A histidine in a loop of the target lay against two helices of the starting binder, and it makes a useful landmark for the site. The target was the urease accessory protein UreE from Rhodobacterales, and the binder was a 93-residue helical minibinder. All structures and changes in binding described here were computed, and none was measured.

Target sequence: MSAPQLTARAYHGHAHDDTPREQVTLDYDARFLRRKVLTCDSGARLLVDLPQTTSLDHGGVLCLEGGGEVLVVAAPEPLLEVRAVSLNRVAWHIGNRHTPCQIEDDRLLIQRDHVIKAMLAHLGADVVEVTEPFTPEGGAYGHGRTHAHDHGHTHHTGEGHSHHHGHGHGHDHGHSHDHGHSHDH

Starting binder: GVKLSDHNEFEAERMFRWVKASERIEDFFTEAKNLIRFVFRAGRGQDGDDELQDIWDRFKEVRRRYRAGELSREDAVDQVRALLRRVRDLLNQ

The landmark, target H98, met binder E11, M15 and F38. Binder helix 2 ran from target H114 and D113 toward Y28 and F32, while helix 3 faced the target's basic stretch of R34, R35 and K36. Each variant was compared with the parent sequence, meaning the best design up to that point.

## Variant 1: F10S and F38L

With F10S and F38L, engagement with the target was predicted to be severely impaired. Binder F38 in helix 2 had rested on target H98, while F10 in helix 1 had no lasting partner. The variant could not be placed reliably. Losing these rings may have disturbed the interface, the binder's fold or both.

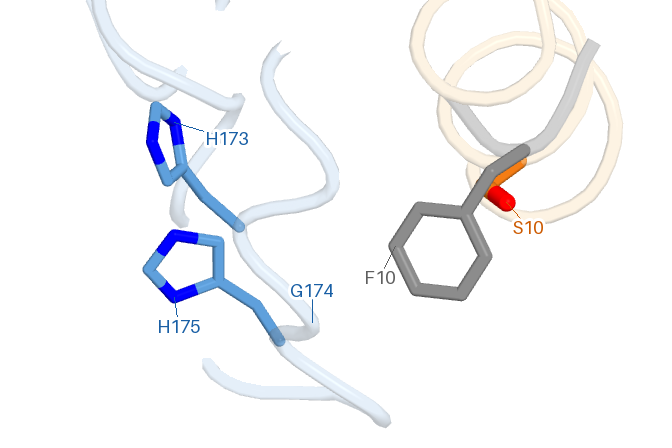
F10S overlaid on the parent's pose near target H173, G174 and H175, with the old side chain gray, the new one orange and target residues blue. Here and below, any dashes link polar atoms that lie close in one sampled model; the text goes by what most predictions agree on, which may be fewer bonds.

## Variant 2: F10D, D27L and Q53M

According to the structural model, F10D, D27L and Q53M greatly decreased binding. Binder D27 had hydrogen-bonded to target H114, and binder Q53 to the backbone of target R34 and R35. Nonpolar replacements would forfeit those bonds, but no dependable complex emerged to separate this from the effect of F10D.

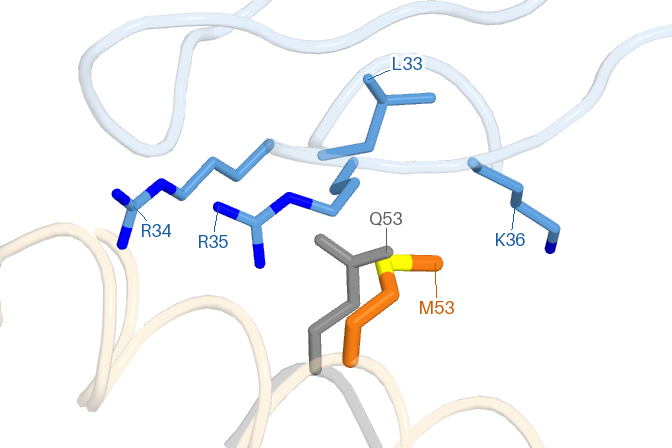
Q53M overlaid on the parent's pose beside target L33, R34, R35 and K36.

## Variant 3: E11H, F38Y and F40Y

The variant with E11H, F38Y and F40Y was modelled as a badly compromised binder. Binder E11 had hydrogen-bonded to target H98, which F38 also touched, and binder F40 had lain against target F32 and T53. Added hydroxyls can be costly to bury, though the variant's uncertain placement left the cause open.

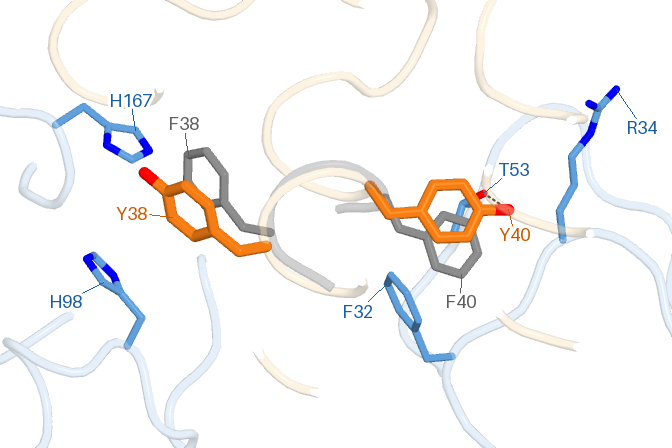
F40Y and F38Y with target F32, R34, T53 and H98.

## Variant 4: D6P, K33M and R41E

The predicted effect of D6P, K33M and R41E on binding was strongly favorable. In helix 2, K33M traded a salt bridge with target D113 for packing against target D29. Binder R41 had hydrogen-bonded to target Y28 and leaned on Y28 and F32, whereas E41 only grazed target F32 and Y141. Position 6 in helix 1 remained without a steady partner.

The binder shifted, bringing its W18 onto target H98 and its R24 onto target H114, while its E26 and T30 lost contacts. This new seating may explain the gain, though no single mutation could be credited. All three entered the parent sequence.

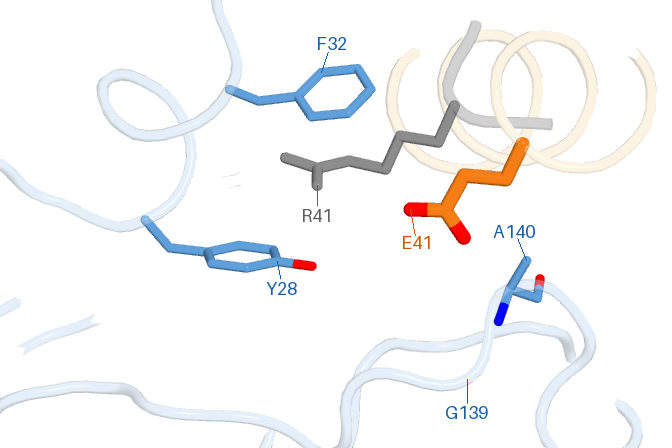
R41E with target Y28, F32, G139 and A140.

## Variant 5: F10S and F38M

Were F10S and F38M made, recognition of the target was expected to deteriorate sharply. Binder F38 had still covered target H98, F10 had no steady partner, and the variant lacked a trustworthy pose. Because F10S accompanied both F38L and F38M, the penalty could have come from either position.

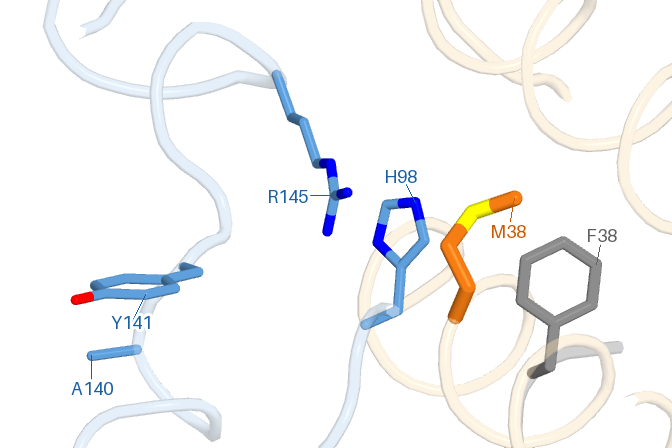
F38M with target H98, A140, Y141 and R145.

## Variant 6: W18Y

If the binder took on W18Y, its engagement was predicted to be greatly impaired. The tryptophan in helix 1 had packed against target R97 and H98, but tyrosine merely brushed target N96 and R97. The binder moved, losing hydrogen bonds from its D27 to target H114 and from its R44 to the backbone of target T53. This lone mutation suggested that the broad indole covered a surface the smaller ring could not.

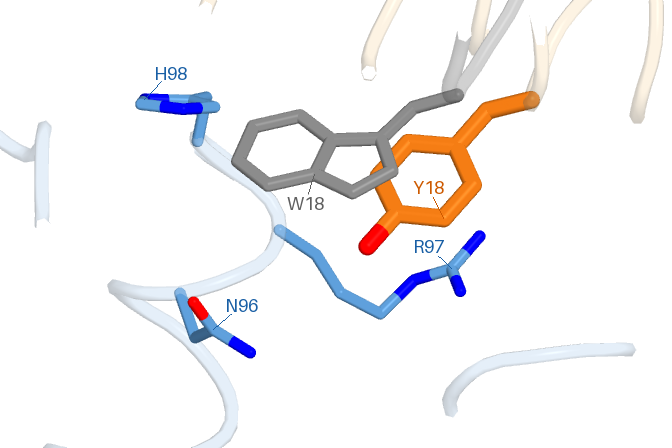
W18Y with target N96, R97 and H98.

## Variant 7: H7R and R37H

In the model, H7R and R37H decreased binding by a wide margin. Binder H7 had only skimmed target H177, but R37 in helix 2 had packed against target Y28 and F32 and paired with target D29. Histidine, shorter and mostly neutral, probably could not replace that arginine, although no reliable pose confirmed it.

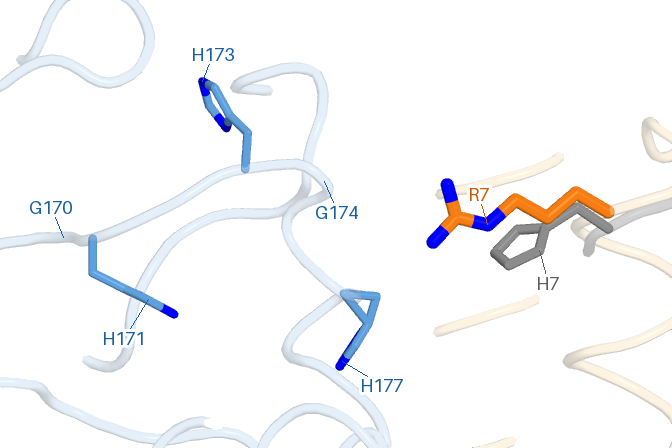
H7R near target H171, H173 and H177.

## Variant 8: R14A, R37D and R44M

The variant carrying R14A, R37D and R44M behaved as a far poorer binder in the prediction. Binder R14 had hydrogen-bonded to target N96, and the binder's loop residue R44 to the backbone of target T53. No convincing complex formed. Losing those donors and placing an acid near target D29 were both plausible causes.

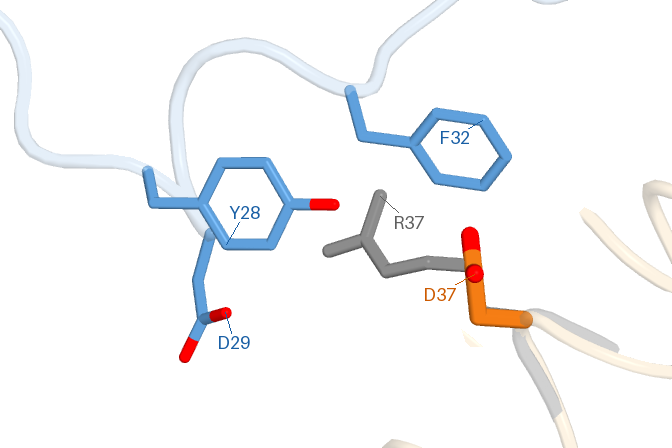
R37D overlaid on the parent's pose beside target Y28, D29 and F32.

## Variant 9: Q53Y

The computed effect of Q53Y on binding was highly favorable. The glutamine in helix 3 had touched target L33 and hydrogen-bonded to target T53 and the R34 backbone. Tyrosine spread across target L33, R34, R35 and T53 and bonded to the R35 backbone. Its ring apparently supplied more packing surface while retaining a polar anchor.

As the pose adjusted, binder R37 gained a hydrogen bond to target Y28, and binder D49 gained a salt bridge with target R34 and contact with Q52. Q53Y was carried forward.

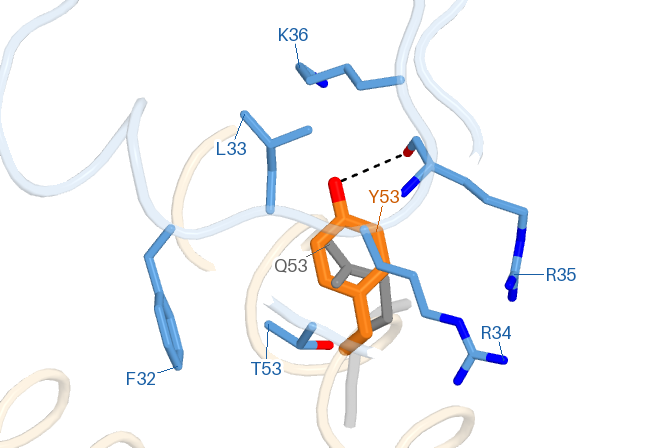
Q53Y with target L33, R34, R35 and T53.

## Variant 10: E11K and D50N

With E11K and D50N, recognition was expected to deteriorate greatly. Binder K11 still touched target H98 but lacked glutamate's hydrogen bond. In helix 3, D50N reduced salt bridges with target R34 and R35 to a hydrogen bond with R34. The binder also shifted, its R37 losing bonds to target Y28 and D29 and its F38 leaving target H98, so the damage seemed to spread beyond the mutated sites.

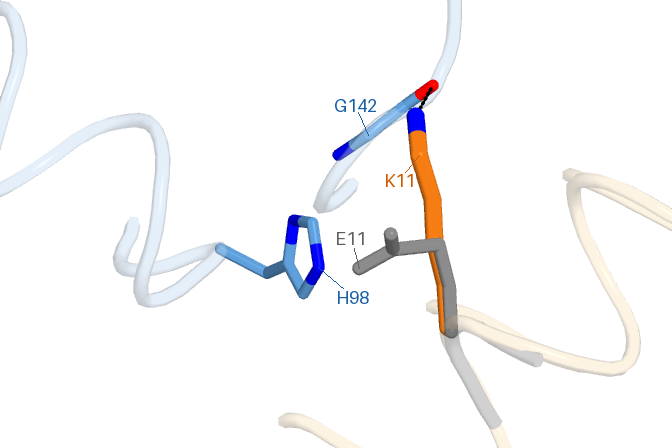
E11K near target H98 and G142, with the old binder overlaid on the new pose.

## Variant 11: D50G

If the binder acquired D50G, its engagement was predicted to suffer severely. The salt bridges to target R34 and R35 vanished, and neighboring binder D49 lost its hold on target R34, Q52 and the T53 backbone. A new contact between binder E41 and target Y141 did not compensate. Glycine offers no side chain and favors flexibility, so it may have loosened this part of helix 3.

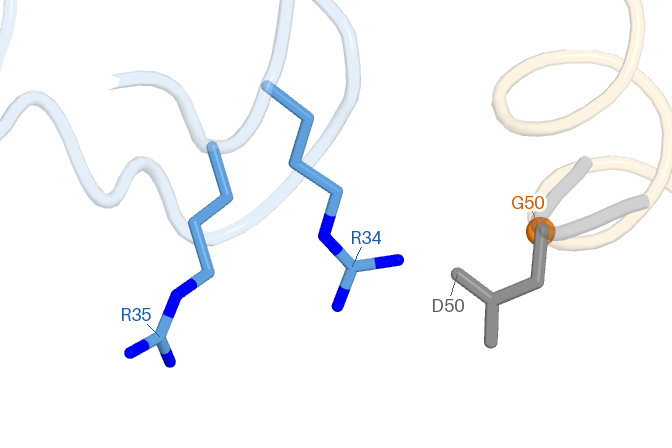
D50G with target R34 and R35.

## Variant 12: E11M, W18Q and A21S

The model indicated that E11M, W18Q and A21S, all in helix 1, decreased binding. M11 kept contact with target H98 without the hydrogen bond, and Q18 scarcely reached target R97, where tryptophan had covered R97 and H98. Position 21 had no steady partner before or after. A looser grip around the histidine was the likely explanation.

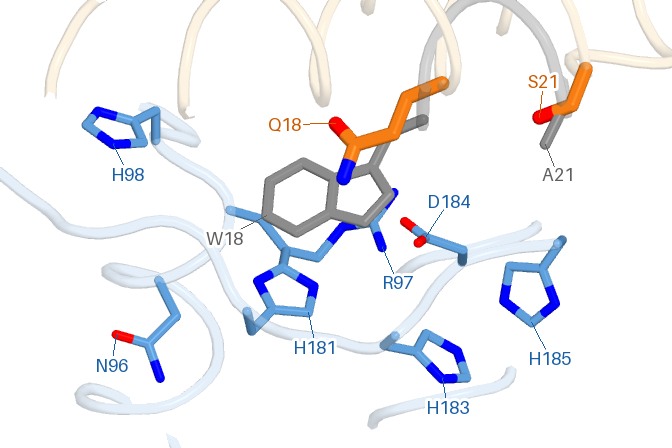
W18Q and A21S with target N96, R97, H98 and H183.

## Variant 13: M33K and N34K

The variant with M33K and N34K was modelled as an improved binder. Lysine, restored at position 33, kept methionine's packing against target D29 while adding a salt bridge to it and a hydrogen bond to target Q111. Binder N34 had made only glancing contacts, whereas K34 packed against and hydrogen-bonded to target T99 and paired with target D113.

These long, positive side chains on helix 2 seemed to suit the nearby acids, despite K34 approaching the like charge of target R97. Both joined the parent sequence, their separate contributions unresolved.

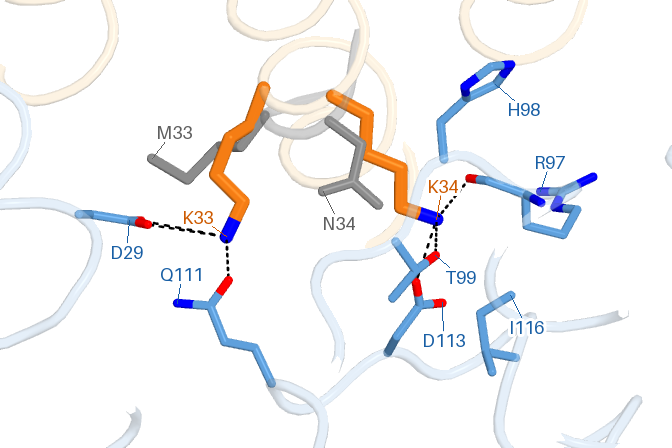
N34K and M33K with target D29, R97, T99, Q111 and D113.

## Variant 14: E11D, R24Q and K60S

The predicted effect of E11D, R24Q and K60S on binding was detrimental. The original residues had contacted target H98, H114 and D29, respectively, and none of the replacements held a partner. Binder W18 also slipped off target R97 and H98. Aspartate kept the charge at position 11 but apparently lacked the reach.

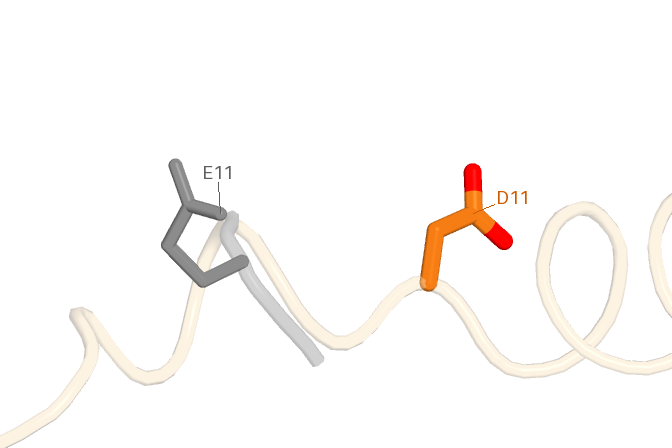
E11D with the old binder overlaid on the new pose and no target residue near enough to draw.

## Variant 15: D49E and Y53E

Were D49E and Y53E introduced, recognition was expected to deteriorate. Binder E49 retained the bonds to target R34 and T53 but left Q52. Binder E53 still lay along target L33, R34 and R35 but left T53. Binder W56 parted from target F32, although other contacts formed. Extra negative charge beside the basic stretch may have been a poor exchange for aromatic packing.

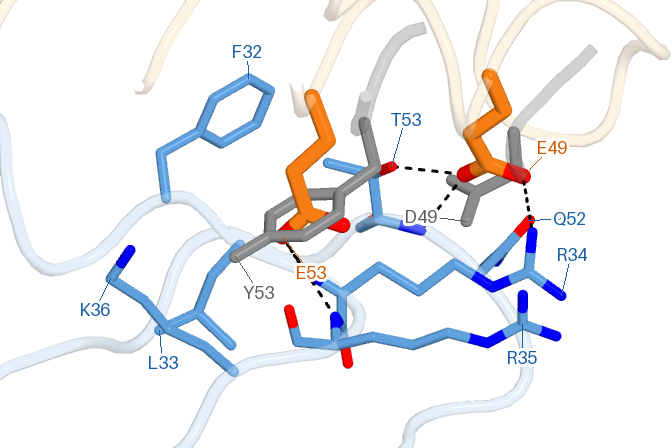
Y53E and D49E with target L33, R34, R35, Q52 and T53.

## Variant 16: R17L, R44K and D50K

If the binder took on R17L, R44K and D50K, its engagement was predicted to be roughly preserved. Position 17 had no steady partner in either form, and K44 lost arginine's hydrogen bond to the backbone of target T53. Binder K50 packed against target R34 in place of a salt bridge.

The contacts did not readily explain this tolerance. Set beside D50G, it hinted that a helix-compatible side chain at position 50 mattered more than its charge. The parent sequence was retained.

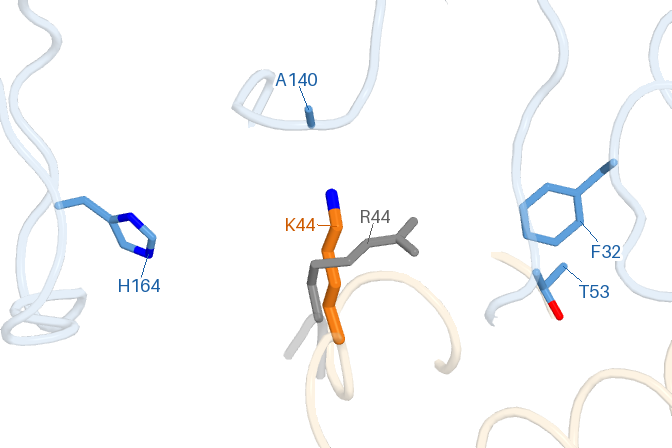
R44K with target F32, T53, A140 and H164.

## The best design and what the target favored

The best design was variant 13, which differed from the start by D6P, N34K, R41E and Q53Y. It was predicted to bind far better than the start, with a confidently modelled interface.

Final binder: GVKLSPHNEFEAERMFRWVKASERIEDFFTEAKKLIRFVFEAGRGQDGDDELYDIWDRFKEVRRRYRAGELSREDAVDQVRALLRRVRDLLNQ

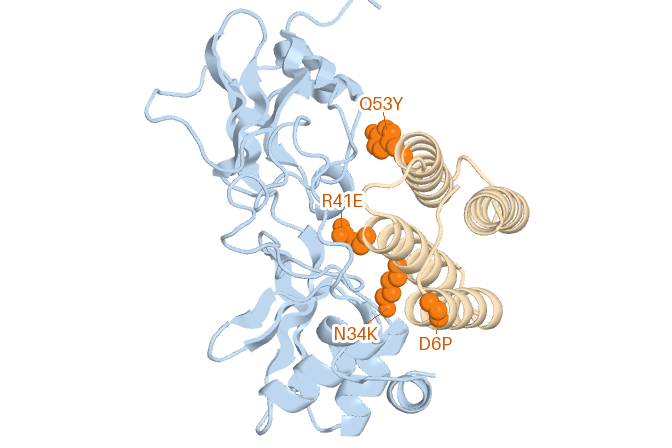
The final complex, with the target pale blue, the binder pale orange and side chains that differ from the start as orange spheres.

Around target H98, the predictions favored a long hydrogen-bonding acid at binder position 11 and a broad tryptophan at 18, with M15 and F38 alongside. On helix 2, they favored lysines at 33 and 34 together, facing target D29 and D113. Binder R37 and F40 lay against target F32, and binder E41 against target Y141. Along the target's basic stretch, they favored tyrosine at binder position 53, with D49, D50 and D57 supplying salt bridges.

The clearest things to avoid were a smaller ring at binder position 18 and glycine at 50. Variants replacing binder F10, E11, R37 or F38 also fared poorly in the predictions, though always in combination with other mutations.